The target is a CarD family transcriptional regulator from Roseburia, possibly a single domain of it.

Target sequence: MELSKLVKGCVKMFEVGERVVYGHHGVCEIVKIDTLDMPNVPKDRQYYYLSPTTDGTSIMYAPVDNPKLSIRRVMTKDDVMSLIKAMPQIDMLNVTNDKQRENEYKECIRSLDGKEWVRLLKTVRERGRGRMEKGKKMTALDERYMKMAEMQLYSEISAVLEIPRNQVEGFIEEHMVVA

Starting minibinder sequence: QQIQQEEDDDDDVIILDFDLNGENAKLLNDKEFMRSLPKEYYIEFILNFKTIKLRLRLSKKQQQQ

In silico complex, binder last:
Amino acid sequence: MELSKLVKGCVKMFEVGERVVYGHHGVCEIVKIDTLDMPNVPKDRQYYYLSPTTDGTSIMYAPVDNPKLSIRRVMTKDDVMSLIKAMPQIDMLNVTNDKQRENEYKECIRSLDGKEWVRLLKTVRERGRGRMEKGKKMTALDERYMKMAEMQLYSEISAVLEIPRNQVEGFIEEHMVVA
Amino acid sequence: QQIQQEEDDDDDVIILDFDLNGENAKLLNDKEFMRSLPKEYYIEFILNFKTIKLRLRLSKKQQQQ
Repeated sequence: MELSKLVKGCVKMFEVGERVVYGHHGVCEIVKIDTLDMPNVPKDRQYYYLSPTTDGTSIMYAPVDNPKLSIRRVMTKDDVMSLIKAMPQIDMLNVTNDKQRENEYKECIRSLDGKEWVRLLKTVRERGRGRMEKGKKMTALDERYMKMAEMQLYSEISAVLEIPRNQVEGFIEEHMVVA
Repeated sequence: QQIQQEEDDDDDVIILDFDLNGENAKLLNDKEFMRSLPKEYYIEFILNFKTIKLRLRLSKKQQQQ
């Protein structure tokens, strides 16, 4: 590694052509890494140019040197299959302070960790089941975060395994290891 | 006025939304407005070609060693 690359900014983590999960935008491809001619951007700052794989209507630009950038490489097929097989053994969240519930949900989403997304999904679905048994609807909070986690998790599984989004849930049910 | 809080549990994030066909698009070329933006922030850009909207996501830099 050349010292000159370390002096000005962070070493880039990804290469052109790689697929990543970028924040709540889902699976993206890195189509370019270059400076960016945009307002209030230093001319020597490097940016990832990110193209969502499921949405051809947007492009995103994210600074390479931001250590808190919400981004990671997509899971491998083996990672996805291991996660699916482990889903029954993943514990739900234990939210002991209800005032912190949304914050704990947000942390699951922000982690970009498939296991944490599963934990969130299992939690909100079980809470919804319990409320339905009492004749109540799922809370607006739980429904919002269920949809966010489903979007993130299922979109990545769909992209990695190359199966249609509407077939992901059935695929998961077929491949979970029921203990 | 154009600040949108999608992830508003963190004080470090400012959202600015521009309709590139609207009146506030002129602010992107306004040197005084752009100079007023915080300098200690990273900027992510989200451009939607269909709606012709640009979102700037400003996140606060942290001092680290």

None of these binders has been made or tested, so every structure and binding effect is a computed prediction.

Problem: With the starting design as the baseline, a variant makes the edit I14T. The binder's Ile14, in its first strand, has no lasting contact with the target. What happens?

Solution: The edit is predicted to be harmless, and the baseline stays. Thr14 is also out of contact, which probably explains the tolerance. Elsewhere, the binder's Met34 moves from target Pro39 to Asn40, and the binder's Pro38 meets target Pro42.

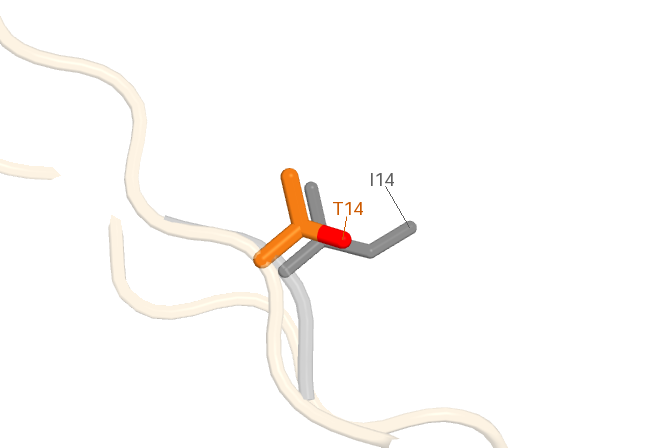
I14T, with no target residue near enough to draw; close-ups show the old side chain in gray, the new in orange and target residues in blue. Here and below, any dashes link polar atoms that lie close in one sampled model; only those that persist from model to model count as bonds in the text.

Problem: The binder's Leu28, in the first helix, grazes target Pro39, and its Leu37, in the second, grazes target Asn40. What do L28F and L37A do together?

Solution: They are expected to hurt badly, and no reliable binding pose emerges. Such faint contacts hardly explain this. The leucines may support the binder's own fold, but neither edit can be singled out.

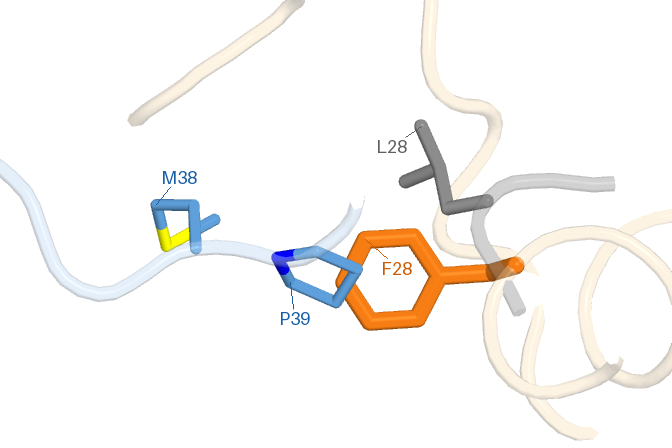
L28F beside target Met38 and Pro39.

Problem: A variant combines E44Y and K61I. The binder's Glu44, in the second strand, hydrogen-bonds to target Tyr22 and rests against it, Ala62 and Leu69. The binder's loop residue Lys61 lies near the like charge of target Arg45. How does it fare?

Solution: The pair is predicted to be very harmful, leaving the binder's placement uncertain. Losing the carboxylate that suits Tyr22 may outweigh any relief from repulsion, though the two effects cannot be separated.

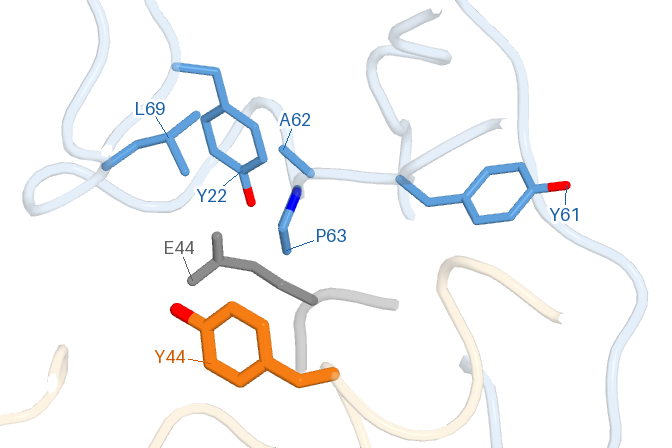
E44Y among target Tyr22, Tyr61, Ala62, Pro63 and Leu69.

Problem: The binder's Ile43, in the second strand, hydrogen-bonds through its backbone to target Tyr47. What follows from I43E with K61R, at the loop position near target Arg45?

Solution: This variant is expected to hurt severely and has no dependable pose. Glutamate favors strands less than isoleucine does and may unsettle this one, while arginine retains the repulsive charge. Either could contribute.

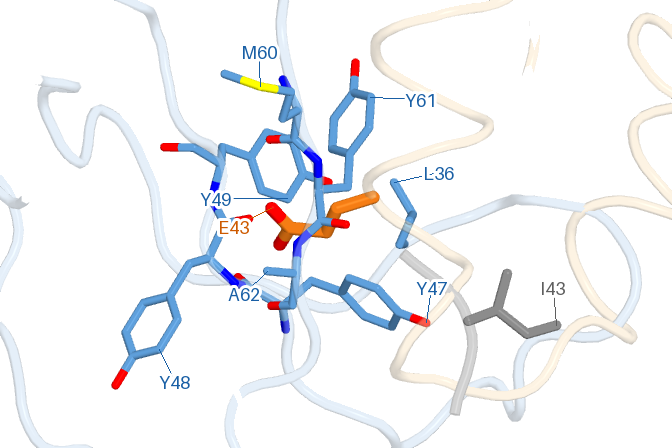
I43E on the baseline's pose, near target Leu36, Tyr47, Tyr49 and Tyr61.

Problem: Lys50, in the loop after the binder's second strand, leans on target Thr57. What is the effect of K50Y?

Solution: This one edit is predicted to be highly harmful, with no trustworthy complex formed. A rigid ring may fit poorly where a flexible, charged chain lay, although one contact says little about so large an effect.

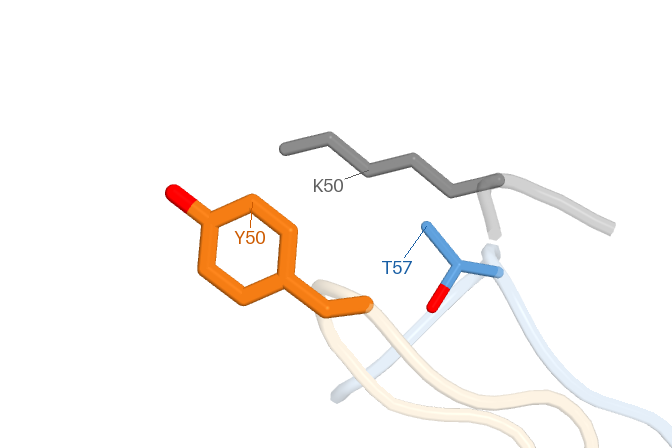
K50Y on the baseline's pose, beside target Thr57.

Problem: In the binder's second strand, Phe45 nestles against target Leu36, Met38, Val41, Tyr47 and Tyr61, pairing its backbone with Tyr61. The binder's Ile46 touches target His25 and Met60. What about F45Q with I46T?

Solution: Together they are expected to hurt greatly, and the binder finds no convincing position. Polar side chains probably cannot replace the hydrophobic packing on these largely nonpolar surfaces, though each edit's share is unknown.

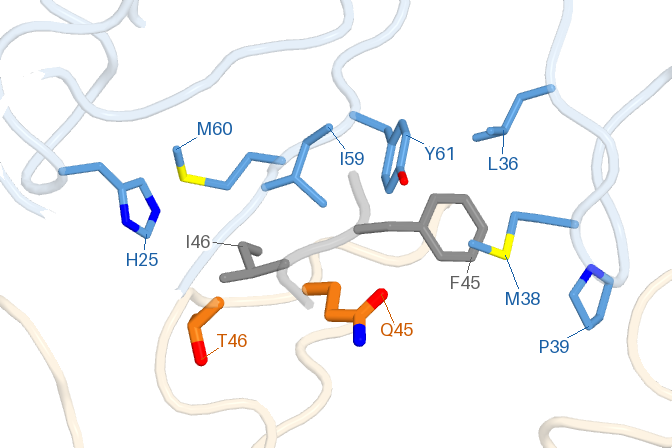
F45Q and I46T on the baseline's pose, with target His25, Leu36, Met38, Met60 and Tyr61.

Problem: The binder's Pro38, in the second helix, just reaches target Asn40, and its Ser59, in the third strand, brushes target Asn66. How does a variant with P38F and S59T compare?

Solution: It is predicted to be helpful and becomes the baseline. Phe38 lies against target Val41, Pro42 and Arg45, while Thr59 makes no steady contact. The pose shifts, adding backbone hydrogen bonds from binder Leu28 and Asn29 to target Asn40, and from binder Asp9 to target Arg110. Binder Met34, Tyr42 and Phe45 lose target Pro39, Pro63 and Val41, respectively. A ring covering nonpolar loop surface is a plausible cause of the gain, but Thr59 could contribute by steadying its strand.

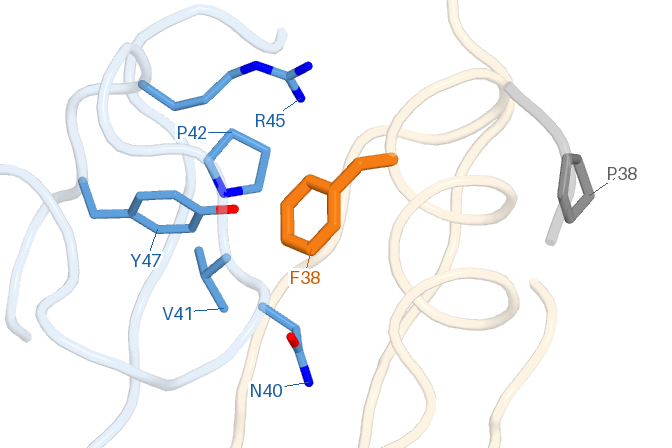
P38F with the old binder laid onto the new pose, near target Asn40, Val41, Pro42, Arg45 and Tyr47.

Problem: A variant pairs E44P, at the binder position that bonds to target Tyr22, with K60G. The binder's Lys60, in the third strand, has no regular target contact. What results?

Solution: The combination is expected to hurt heavily, and no pose is credible. Proline removes both the carboxylate and a backbone hydrogen-bond donor, and glycine adds flexibility, so either may disrupt its strand.

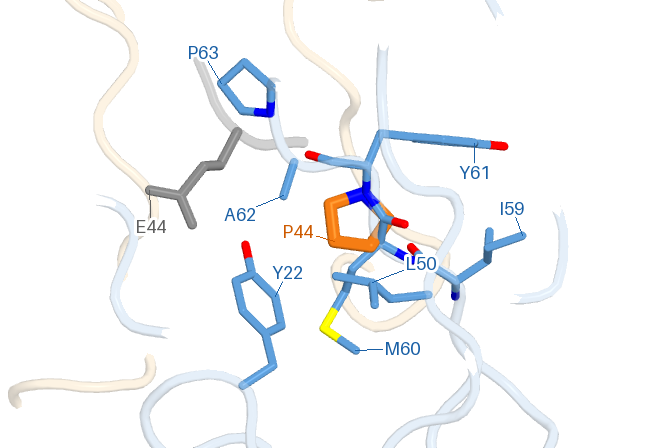
E44P on the baseline's pose, near target Tyr22, Met60, Tyr61 and Ala62.

Problem: What does K60S alone do at that same noncontacting position in the binder's third strand?

Solution: Serine is predicted to be harmless, and the baseline is unchanged. Ser60 also stays clear of the target, suggesting that lysine's charge is dispensable here.

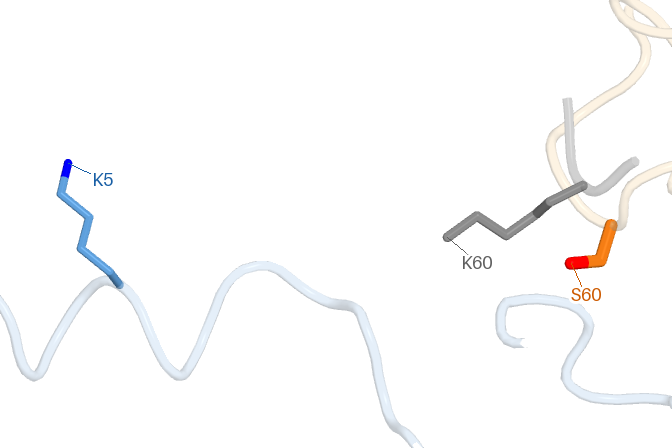
K60S with target Lys5.

Problem: The binder's Phe38 covers target Val41, Pro42 and Arg45. What does adding a hydroxyl through F38Y do?

Solution: The edit is predicted to be strongly harmful. Tyr38 keeps Val41 and Pro42, loses Arg45 and hydrogen-bonds to target Tyr47, which loses its bond to the backbone of binder Ile43. The hydroxyl may be awkward to accommodate here, though the exchange of bonds hardly accounts for the size of the penalty.

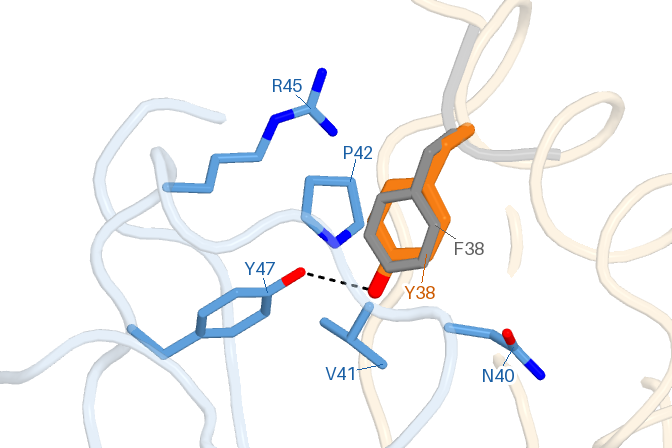
F38Y near target Val41, Pro42, Arg45 and Tyr47.

Problem: Glu6, in the binder's opening loop, forms a salt bridge with target Arg144, and the binder's Glu44 bonds to target Tyr22. How do E6Y and E44R fare together?

Solution: They are expected to hurt a great deal, leaving no well-defined complex. Tyrosine cannot form the salt bridge, and arginine cannot accept a hydrogen bond as glutamate does. Every replacement of Glu44 so far goes badly, which suggests it matters, but each comes with a second edit.

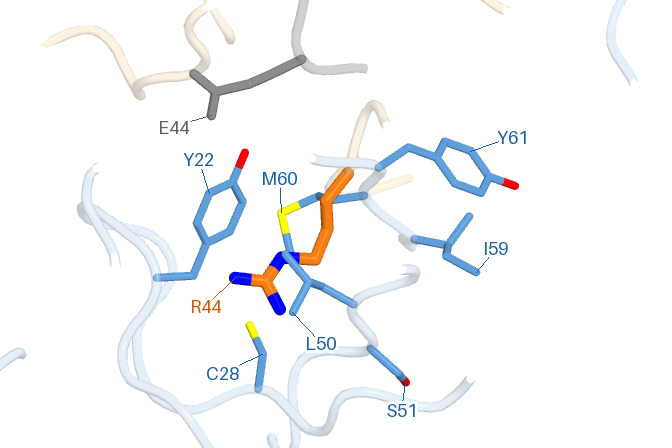
E44R on the baseline's pose, near target Tyr22, Leu50, Met60 and Tyr61.

Problem: Asp8, in the binder's acidic opening loop, lightly touches target His24 and Arg110. What comes of lengthening it with D8E?

Solution: The edit is expected to help, and this variant is the new baseline. Glu8 only skims His24, but the pose shifts. Binder Phe45 regains target Val41, and binder Phe49 gains packing and a backbone hydrogen bond with target Thr57. Binder Ile43, Leu47 and Arg57 let go of target Tyr47, Tyr61 and Lys68, respectively. The benefit seems indirect, perhaps from better seating of the second strand.

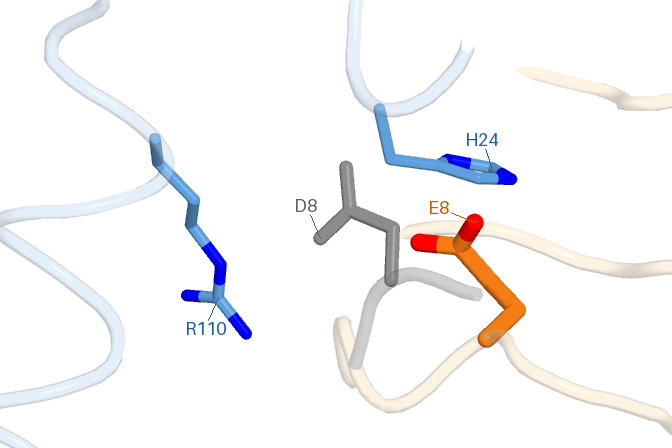
D8E near target His24 and Arg110.

Problem: The binder's Lys60 still makes no steady target contact. What is the effect of K60R, which preserves its charge?

Solution: Arginine is predicted to be harmful. Arg60 makes no steady contact either, yet the three contacts given up with D8E return. Binder Phe45 loses target Val41, and binder Phe49 loses target Ser58 and its backbone bond to Thr57. Since serine is tolerated on an earlier baseline, arginine's bulk may be altering how the binder sits, but no direct contact explains it.

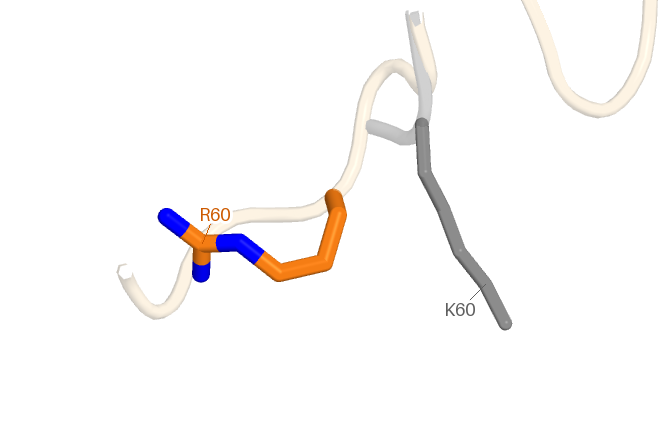
K60R with the old binder laid onto the new pose and no target residue near enough to draw.

Problem: Phe49, just past the binder's second strand, pairs its backbone with target Thr57 and lies along Thr57, Ser58 and Ile59. How does F49M do?

Solution: Methionine is expected to hurt. Met49 scarcely reaches Thr57, and the backbone bond disappears. As the pose shifts, binder Phe45, Leu47 and Lys50 lose their packing on target Val41, Ile59 and Thr57, respectively. This end of the strand pairing appears to loosen.

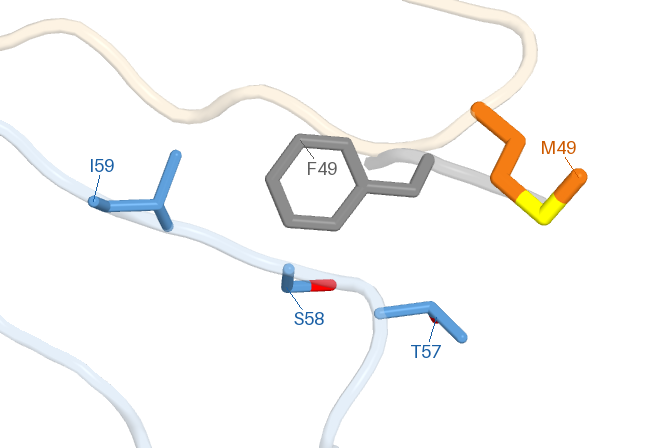
F49M beside target Thr57, Ser58 and Ile59.

Problem: A variant combines F49K, at the same binder position along target Thr57 to Ile59, with Q62Y. Gln62, in the binder's tail, grazes target Lys68. What happens?

Solution: The pair is predicted to be harmless, without displacing the baseline. Lys49 keeps the backbone bond to Thr57 and packs against Thr57 and Ile59, while Tyr62 has no lasting contact. Lysine's hydrocarbon stem may partly stand in for the ring, although Tyr62 could be masking a cost.

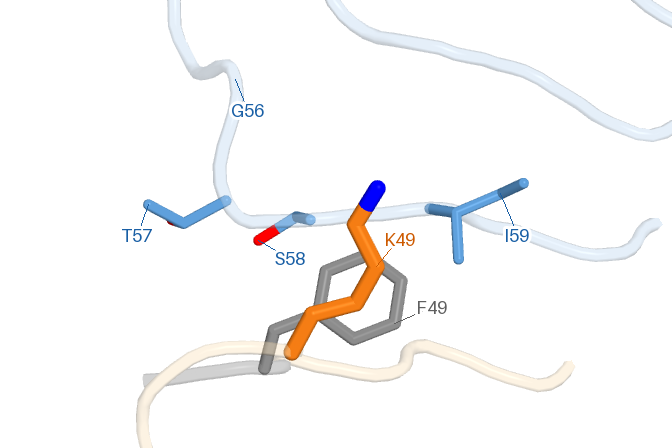
F49K beside target Gly56, Thr57, Ser58 and Ile59.

Problem: Now F49K comes with Q64I, at a binder tail residue that has no steady target contact. How does this variant compare?

Solution: This pairing is expected to hurt. Lys49 touches only Thr57, without the backbone bond, and Ile64 stays out of contact. Binder Phe45 and Lys50 lose target Val41 and Thr57. New contacts from binder Glu44, Leu47 and Asn48 to target Pro63, Tyr61 and Ser58 apparently do not compensate, nor does binder Lys61 leaving target Arg45. Weaker pairing at Thr57 may again be responsible, but neither edit is isolated.

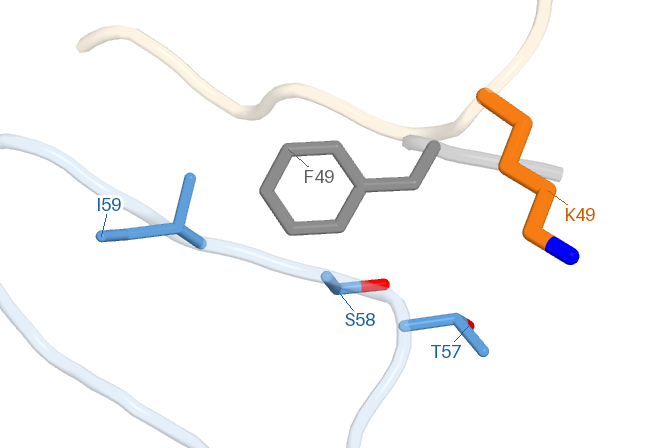
F49K near target Thr57, Ser58 and Ile59.

The best design overall carries D8E, P38F and S59T. It is predicted to bind far better than the starting design, through a confidently modelled interface.

Final sequence: QQIQQEEEDDDDVIILDFDLNGENAKLLNDKEFMRSLFKEYYIEFILNFKTIKLRLRLTKKQQQQ

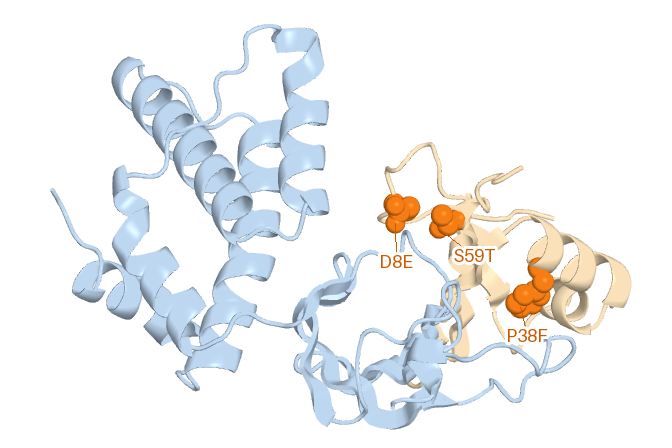
The final complex, with the target pale blue, the binder pale orange and side chains that differ from the start as orange spheres.

The predictions favor a binder that pairs its backbone with the target's edge, through binder positions 45, 47 and 49 against target Tyr61, Ile59 and Thr57. They favor hydrophobic side chains along this stretch: Phe45 in the patch around target Leu36, Met38 and Val41, Ile46 on target Met60, and Leu47 on target Ile59. At binder position 49, phenylalanine is the safest choice, and preserving the backbone bond seems to matter more than the ring itself.

Around this core, the favored binder has Glu44 bonding to target Tyr22, Tyr42 along target Asp65 to Pro67, Phe38 on target Val41 and Pro42, and Leu28 and Asn29 bonding to target Asn40. Its acidic loop places Asp9 by target Lys106 and Arg110, with glutamate preferred at position 8.

The predictions argue against Tyr38, Met49, Tyr50 and Arg60 in the binder. Less certainly, because those edits come in pairs, they discourage replacing Glu44 or the helix residues Leu28 and Leu37, and putting polar side chains at positions 43, 45 and 46.